# Substitutions in a minibinder for Callevirus chaperonin cpn10

The target is chaperonin cpn10 from Callevirus.

Target sequence: MSKTKTICIMKDFIGVGLKIGDKVGFVVPRYRTLKEGTILKLGNKMATIGYPDSKGKEVKVTRYYSQVVFVGSATK

Starting binder sequence: MSEEARESILRLGRKVMRAFIRKGMYREALRIAKRMARRFVAELGGSERELREIQRELMRAWRELVREALQ

Predicted starting complex, target first:
Amino acid sequence: MSKTKTICIMKDFIGVGLKIGDKVGFVVPRYRTLKEGTILKLGNKMATIGYPDSKGKEVKVTRYYSQVVFVGSATK
Amino acid sequence: MSEEARESILRLGRKVMRAFIRKGMYREALRIAKRMARRFVAELGGSERELREIQRELMRAWRELVREALQ
Repeated sequence: MSKTKTICIMKDFIGVGLKIGDKVGFVVPRYRTLKEGTILKLGNKMATIGYPDSKGKEVKVTRYYSQVVFVGSATK
Repeated sequence: MSEEARESILRLGRKVMRAFIRKGMYREALRIAKRMARRFVAELGGSERELREIQRELMRAWRELVREALQ
């Protein structure tokens, strides 16, 4: 619903503005690899990202904006 | 650094470059992919040699993607 009391532009570590539904890449330390996921929520300091695990189950993680990179939008 | 991690960086780098090339940002696409590779190679414990190899692969991929976009 509300991310802050003011409207803010949330940006990845390159400076790309992010919105809900955007695809982002990030490290998953447990697997020592990169995953791609979808932004579900834009918090004040961290984004909530959903991605399917190896069994196809949706997993939610949080990452600082400096830890993600934009890879594409879901829609025009 | 594992082969899986290396491949994941390359796969993600191609997606990043494609997104920027679609916007007409050709040089930025490569620059951004190289920055991404440096960041994530470091996070995944890769060496400077591994980083250079990955960046070389990204440059090759970038040339192909730009060529496709200009057709």

All structures and binding outcomes described here are computed predictions, not experimental measurements.

## E to F at position 43

Is binding better after changing E to F at position 43, or not? It is predicted to be worse. In the starting design, E43 sits on the binder's second helix, against the target's V27. An aromatic ring might seem a good partner for valine, but this candidate cannot be placed reliably on the target, so there are no contacts to explain the loss. The starting sequence remains the working design.

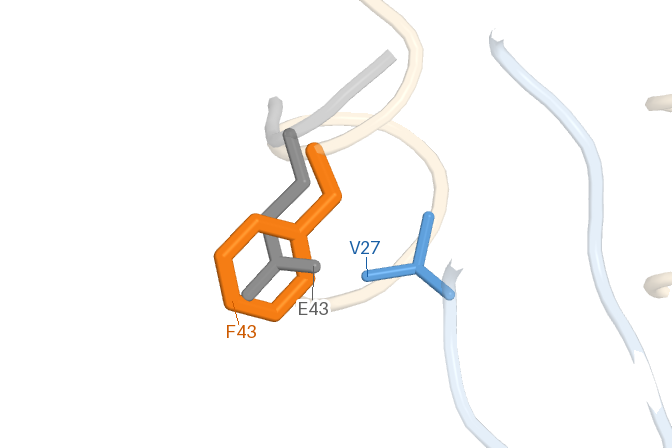
E to F at position 43 beside target V27, with the old side chain in gray, the new one in orange and the target in blue. Throughout, dashed lines are the polar contacts of just the one model drawn; only those that persist from model to model count as bonds in the text.

## E to L at position 43

Does changing E to L at position 43 help or hurt? It hurts predicted binding, and E43 stays. Leucine offers target V27 a smaller hydrophobic partner than phenylalanine, yet the bound arrangement is again uncertain. Both substitutions remove a carboxylate, which suggests that the charge or polarity of glutamate matters here.

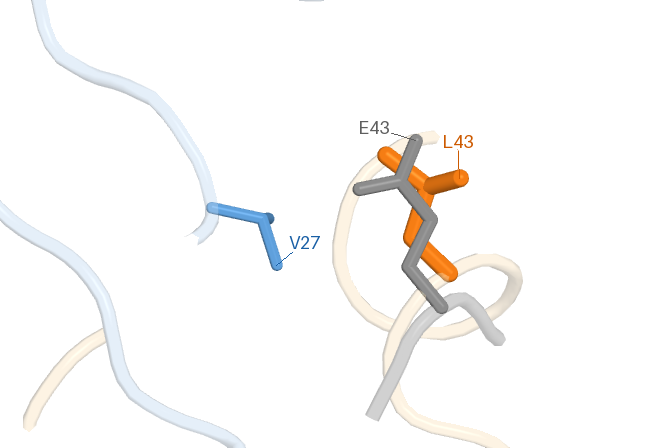
E to L at position 43, next to target V27.

## F to V at position 40

How is the thermodynamic favourability of binding affected by F to V at position 40? It is predicted to fall sharply. The binder's F40, on the second helix, rests against a hydrophobic patch formed by target strand residues V27, L34 and V69. Valine is also hydrophobic but is probably too short to span that patch, although no dependable model of the complex confirms this. F40 is retained.

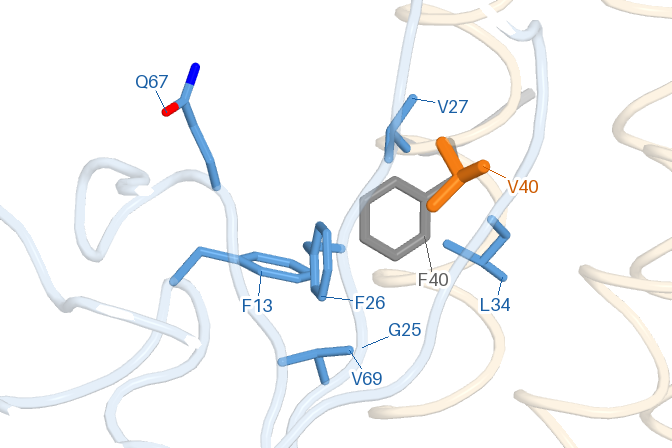
F to V at position 40, among target residues including V27, L34 and V69.

## A to N at positions 5 and 19

Where does a candidate with A to N at both positions 5 and 19 land relative to the working design? Far above it in predicted binding, and it becomes the new working design.

Both positions lie on the binder's first helix, where A5 only grazes target R32 and T33, and A19 only grazes target F70 and V71. Asparagine reaches farther and carries an amide suited to pairing with exposed strand backbone. N5 hydrogen-bonds to the backbone of target R32, and N19 to that of target V71. Elsewhere, binder L12 gains contact with target E36, and binder E43 forms a salt bridge with target R63. Because the substitutions arrive together, neither can take the credit alone.

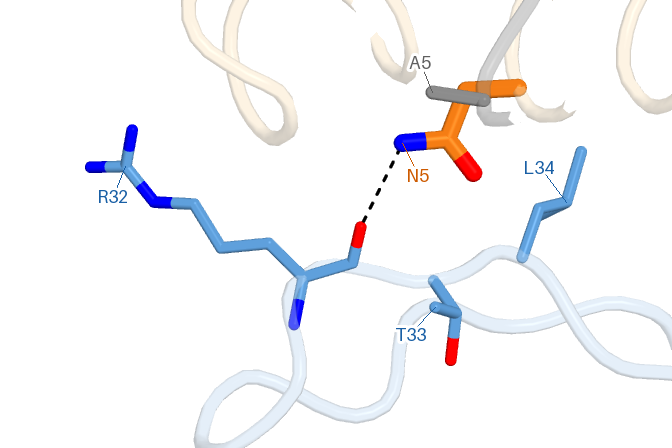
A to N at position 5, with target R32, T33 and L34.

## N to E at position 5 and E to L at position 43

Is binding better after N to E at position 5 together with E to L at position 43? No, it is predicted to be much worse, and neither is kept. The binder gives up the amide that bonds to the backbone of target R32 and the charge that pairs with target R63. Either loss could matter, and L43 is already unfavourable alone in the starting design, but the modelled complex is too uncertain to show what happens.

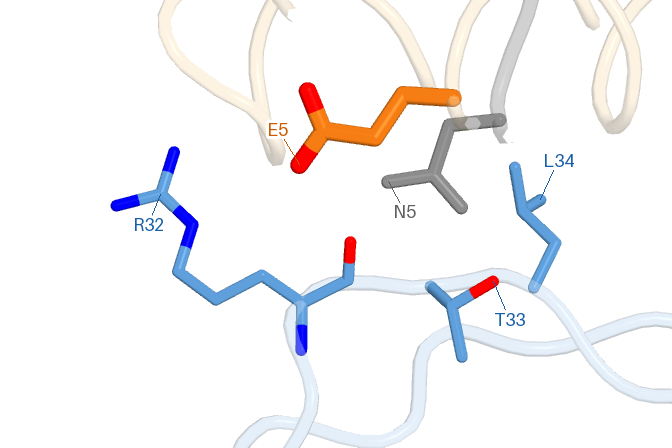
N to E at position 5, with target R32, T33 and L34.

## N to Y at position 5 and E to Q at position 43

Does pairing N to Y at position 5 with E to Q at position 43 help or hurt? It hurts badly in the prediction, so the working design stands. Binder Y5 merely brushes target R32, T33 and L34, without the backbone hydrogen bond that asparagine makes. Binder Q43 still touches target V27 but, being neutral, cannot form the salt bridge with R63. Binder L44 also loses contact with target T33. The lost polar interactions are a plausible cause, though their shares cannot be separated.

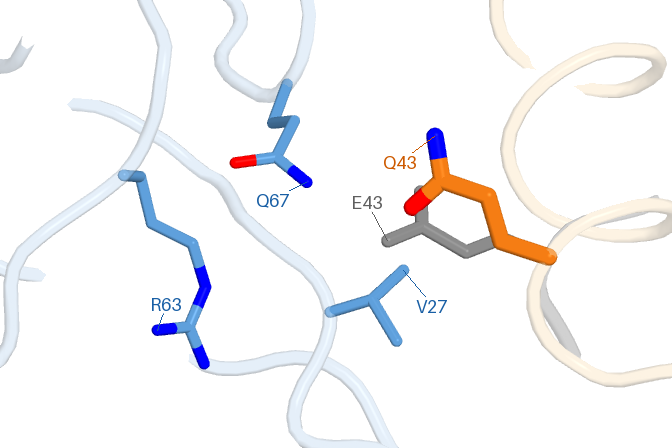
E to Q at position 43, with target V27, R63 and Q67.

## S to M at position 8

What happens to the favourability of binding with S to M at position 8? It is predicted to rise, and M8 joins the working design. At this first-helix position, both serine and methionine touch target L34. A flexible nonpolar chain probably suits that leucine better than a small hydroxyl group does. The contacts alone do not show the gain: position 8 finds no new partner, while binder L12 and K15 lose packing against target G25 and E36, respectively.

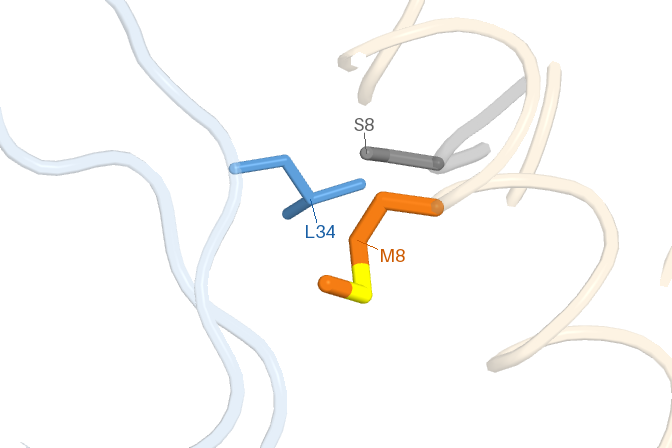
S to M at position 8, beside target L34.

## F to Y at position 40 and L to M at position 44

Where does the candidate with F to Y at position 40 and L to M at position 44 land relative to the working design? Far below it in predicted binding, and it is set aside.

Binder Y40 keeps the ring's contacts with target F26, V27, L34 and V69 and adds hydrogen bonds to the target backbone at G25, Q67 and V69. Binder M44 keeps target V27, R32 and T33 and adds L34. These richer contacts do not explain the drop. Burying a hydroxyl may cost more than its hydrogen bonds repay, or the methionine may be responsible.

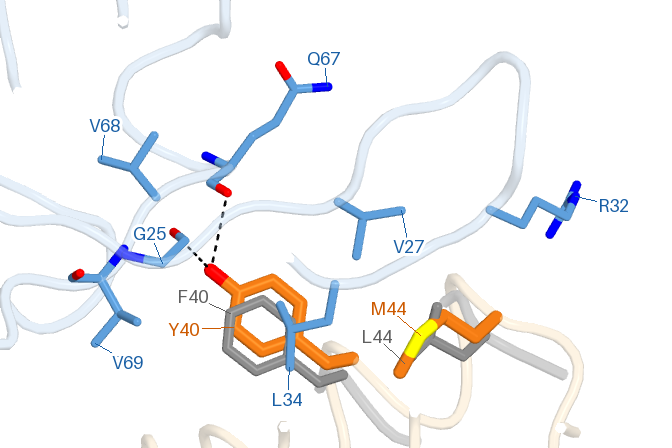
F to Y at position 40 and L to M at position 44, with target residues including G25, V27, L34, Q67 and V69.

## F to S at position 40

Is binding better after F to S at position 40, or not? It is computed to be far worse, so F40 stays. The phenylalanine ring lies against target F26, V27, L34 and V69, whereas serine scarcely reaches L34. Such a small polar side chain presumably leaves the hydrophobic patch poorly covered, in keeping with the result for valine.

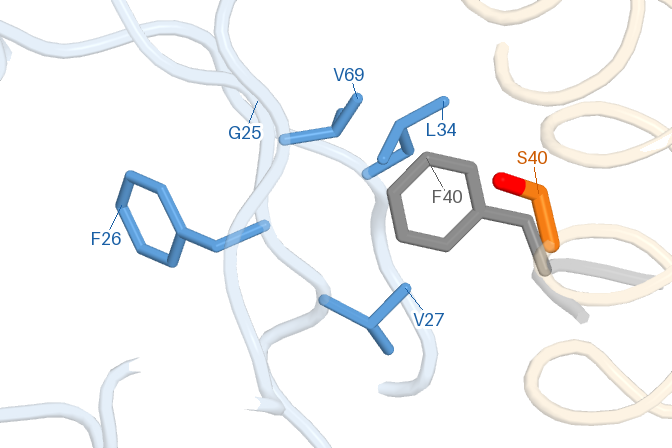
F to S at position 40, with target G25, F26, V27, L34 and V69.

## I to Y at position 9

Does I to Y at position 9 help or hurt? Neither: predicted binding is about the same, and I9 is retained. Both side chains reach from the first helix to target L34. Around them, binder L12 regains target G25, while binder R35 loses a hydrogen bond to the backbone of target F13 and binder L44 loses target T33. Position 9 seems to accommodate a larger ring without profiting from it.

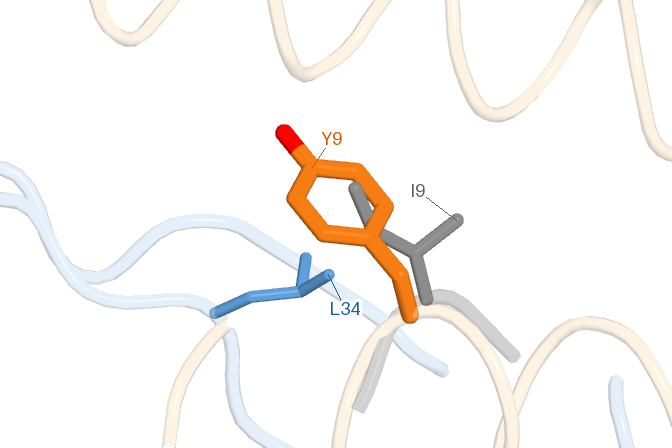
I to Y at position 9, beside target L34.

## L to K at position 12 and R to Q at position 39

How is the favourability of binding affected by L to K at position 12 plus R to Q at position 39? It drops steeply in the prediction, and neither is adopted. In the working design, binder L12 nestles against target L34, E36 and V71, while binder R39 touches target F13 and bonds to the backbone of S66. The candidate has no trustworthy bound structure. Placing a charged lysine between leucine and valine could be costly, but the glutamine may contribute too.

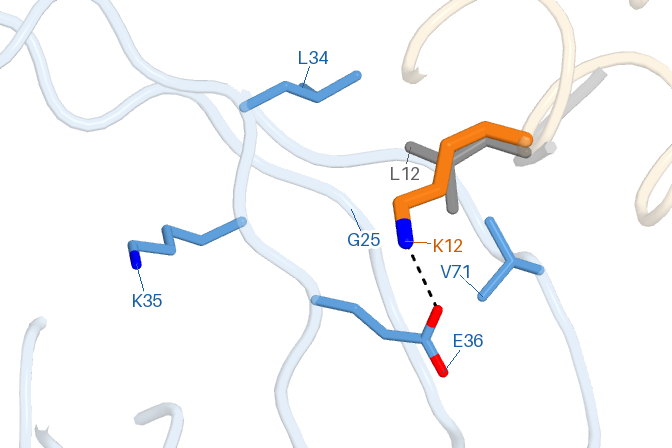
L to K at position 12, with target G25, L34, K35, E36 and V71.

## E to D at position 43

Where does E to D at position 43 leave the candidate relative to the working design? On par in predicted binding, so E43 stays. In the current model, E43 touches target V27 and uses its own backbone to hydrogen-bond to target R32, with no salt bridge to R63. Aspartate keeps only the V27 contact. That a shorter acid is tolerated where phenylalanine and leucine are not suggests that charge or polarity counts for more than length.

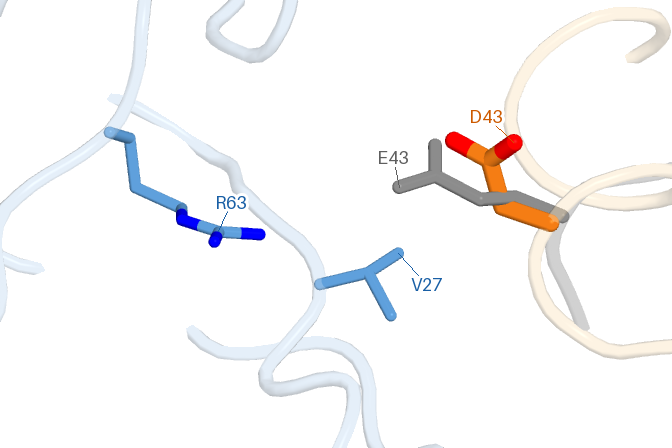
E to D at position 43, with target V27 and R63.

## I to K at position 32

Is binding better after I to K at position 32? No, it is predicted to be essentially unchanged, and I32 remains. This second-helix residue leans on I14 in a target loop. Lysine preserves that contact and adds a hydrogen bond to the I14 backbone. Binder N19, F20 and R35 also pick up target F70, V16 and I14, respectively. The extra contacts bring no clear benefit, perhaps because drawing a charged group partly out of water offsets them.

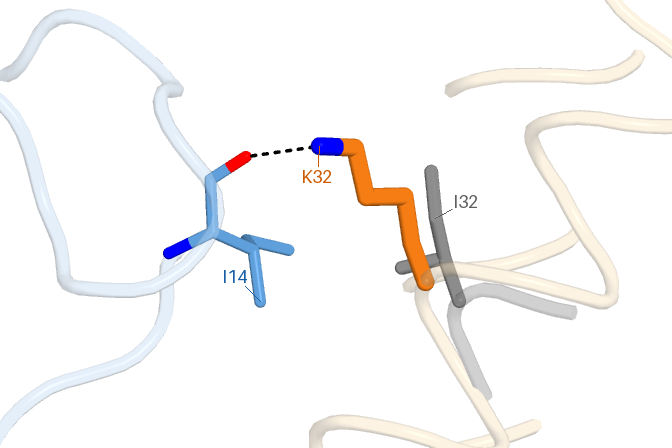
I to K at position 32, beside target I14.

## F to I at position 40

Does F to I at position 40 help or hurt? It hurts modelled binding, and F40 is kept. Isoleucine holds on to target L34 but gives up F26, V27 and V69, and binder R35 loses its packing against target F13. Hydrophobic character alone appears insufficient here, since a branched side chain lacks the reach and broad face of the ring.

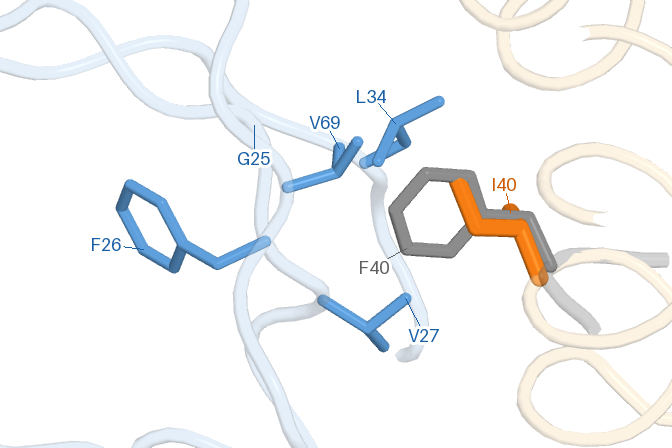
F to I at position 40, with target G25, F26, V27, L34 and V69.

## R to L at position 39

How does R to L at position 39 affect the thermodynamic favourability of binding? It is predicted to go up, and L39 is carried into the working design. Leucine forfeits arginine's hydrogen bond to the backbone of target S66 but keeps the contact with target F13, and binder F20 gains contact with target I14. A compact nonpolar side chain may suit this aromatic loop residue better than a long charged one, enough to outweigh the lost bond.

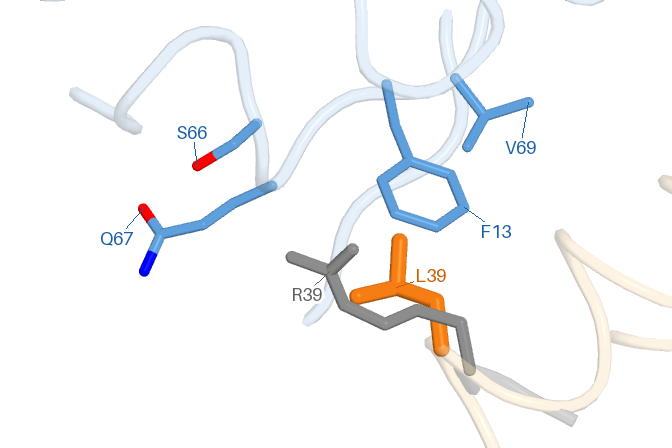
R to L at position 39, with target F13, S66, Q67 and V69.

## V to R at position 16

Where does the candidate with V to R at position 16 land relative to the working design? Far below it in computed binding, so the valine stays.

The binder's V16, on the first helix, only skims target I14, V69, F70 and V71. Arginine presses against target I14, V69 and F70, bonds to the F70 backbone and forms a salt bridge with target D12. Its neighbours fare less well: binder N19 loses its hydrogen bond to target V71, and binder K15 and F20 lose contact with target V71 and I14, respectively. The bulky side chain probably displaces interactions worth more than those it creates.

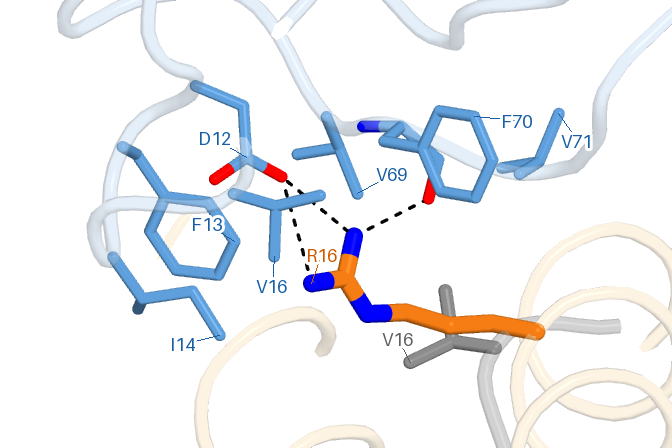
V to R at binder position 16, with target residues including D12, I14, V69, F70 and V71.

## I to M at position 32 and R to L at position 35

Is binding better after I to M at position 32 and R to L at position 35, or not? It is predicted to be far worse, and both are dropped. Binder I32 normally meets target I14, while binder R35 lies against target F13 and bonds to its backbone. A leucine side chain cannot make that bond, which may matter more here than at position 39. With paired substitutions and no reliable placement of the candidate, the cause stays open.

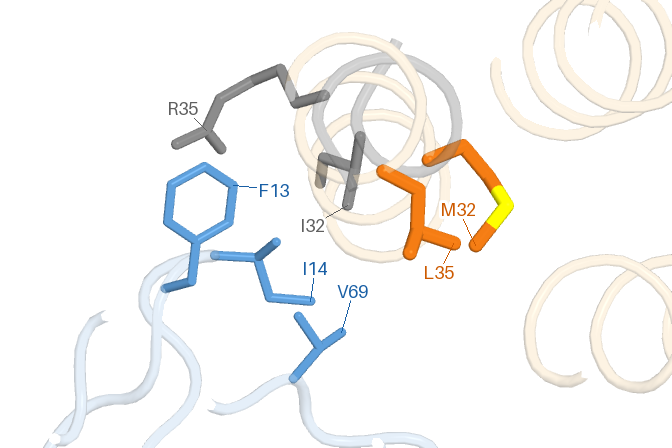
I to M at position 32 and R to L at position 35, overlaid on the earlier design's pose, with target F13, I14 and V69.

## M to H at position 36

Does M to H at position 36 help or hurt? It hurts predicted binding greatly, and M36 is retained. Methionine reaches from the second helix to target V69, and histidine touches both V69 and I14. Binder K15 and V16 gain contacts, but binder N19 and R35 lose their hydrogen bonds to the target backbone at V71 and F13, and binder F20 parts from target I14. A rigid polar ring may fit this nonpolar site poorly and shift the surrounding interface.

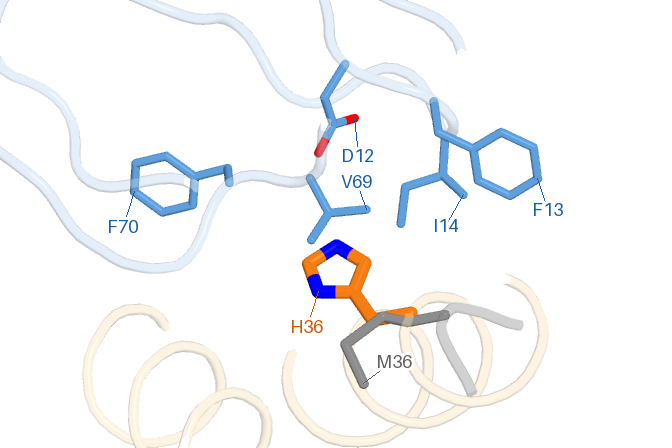
M to H at position 36, with target D12, F13, I14, V69 and F70.

## F to L at position 40 and E to M at position 43

How is the favourability of binding affected by F to L at position 40 with E to M at position 43? It is predicted to go down a long way, leaving the working design unchanged. Binder L40 retains target L34 and V69 but loses G25, F26 and V27. Binder M43 touches target V27 without the salt bridge to R63. Contacts along the first helix also rearrange, and binder N19 loses its bond to target V71. Earlier results at both positions suggest that either substitution could contribute.

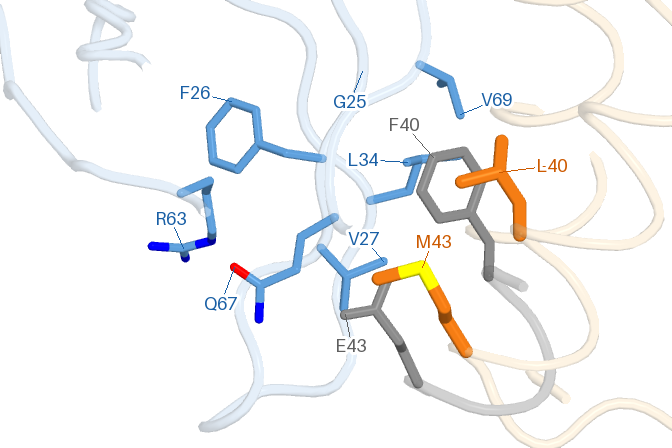
F to L at position 40 and E to M at position 43, with target residues including F26, V27, L34, R63 and V69.

## The final design and what the target wants

The best design overall combines A to N at positions 5 and 19, S to M at position 8 and R to L at position 39. It is predicted to bind far better than the start, and its interface is modelled with confidence.

Final binder sequence: MSEENREMILRLGRKVMRNFIRKGMYREALRIAKRMARLFVAELGGSERELREIQRELMRAWRELVREALQ

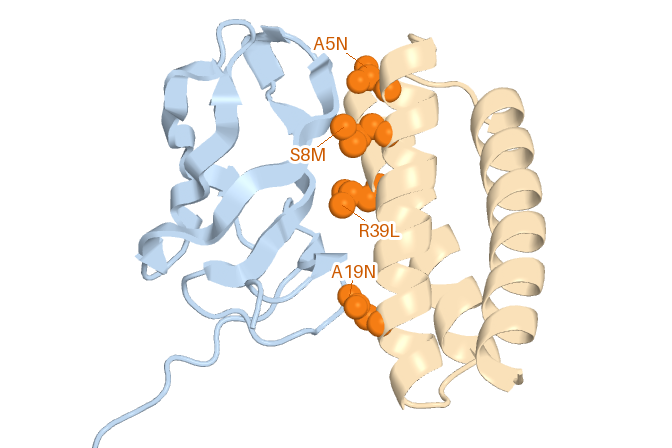
The whole final complex, with the target in pale blue, the binder in pale orange and side chains that differ from the start as orange spheres.

The predictions favour a binder that covers the target's hydrophobic strand surface around V27, L34, V69 and V71. Phenylalanine at binder position 40 outperforms every alternative tried, and M8, I9, L12, M36 and L44 supply the surrounding packing. Against the target loop bearing F13 and I14, position 39 prefers leucine to arginine, while position 32 accepts isoleucine or lysine.

Around this core, the predictions favour the asparagine pair at binder positions 5 and 19, bonding to the target backbone, and an acidic residue at position 43, near target R63. The best design also keeps binder K15 paired with target E36 and binder R35 bonded to the backbone of target F13.

They disfavour smaller side chains at position 40, hydrophobic ones at 43, arginine at 16 and histidine at 36. Tyrosine at 40, lysine at 12 and leucine at 35 are suspect, though each appears only alongside another substitution. Added contacts alone do not ensure better predicted binding, particularly when they displace existing hydrogen bonds to the target backbone.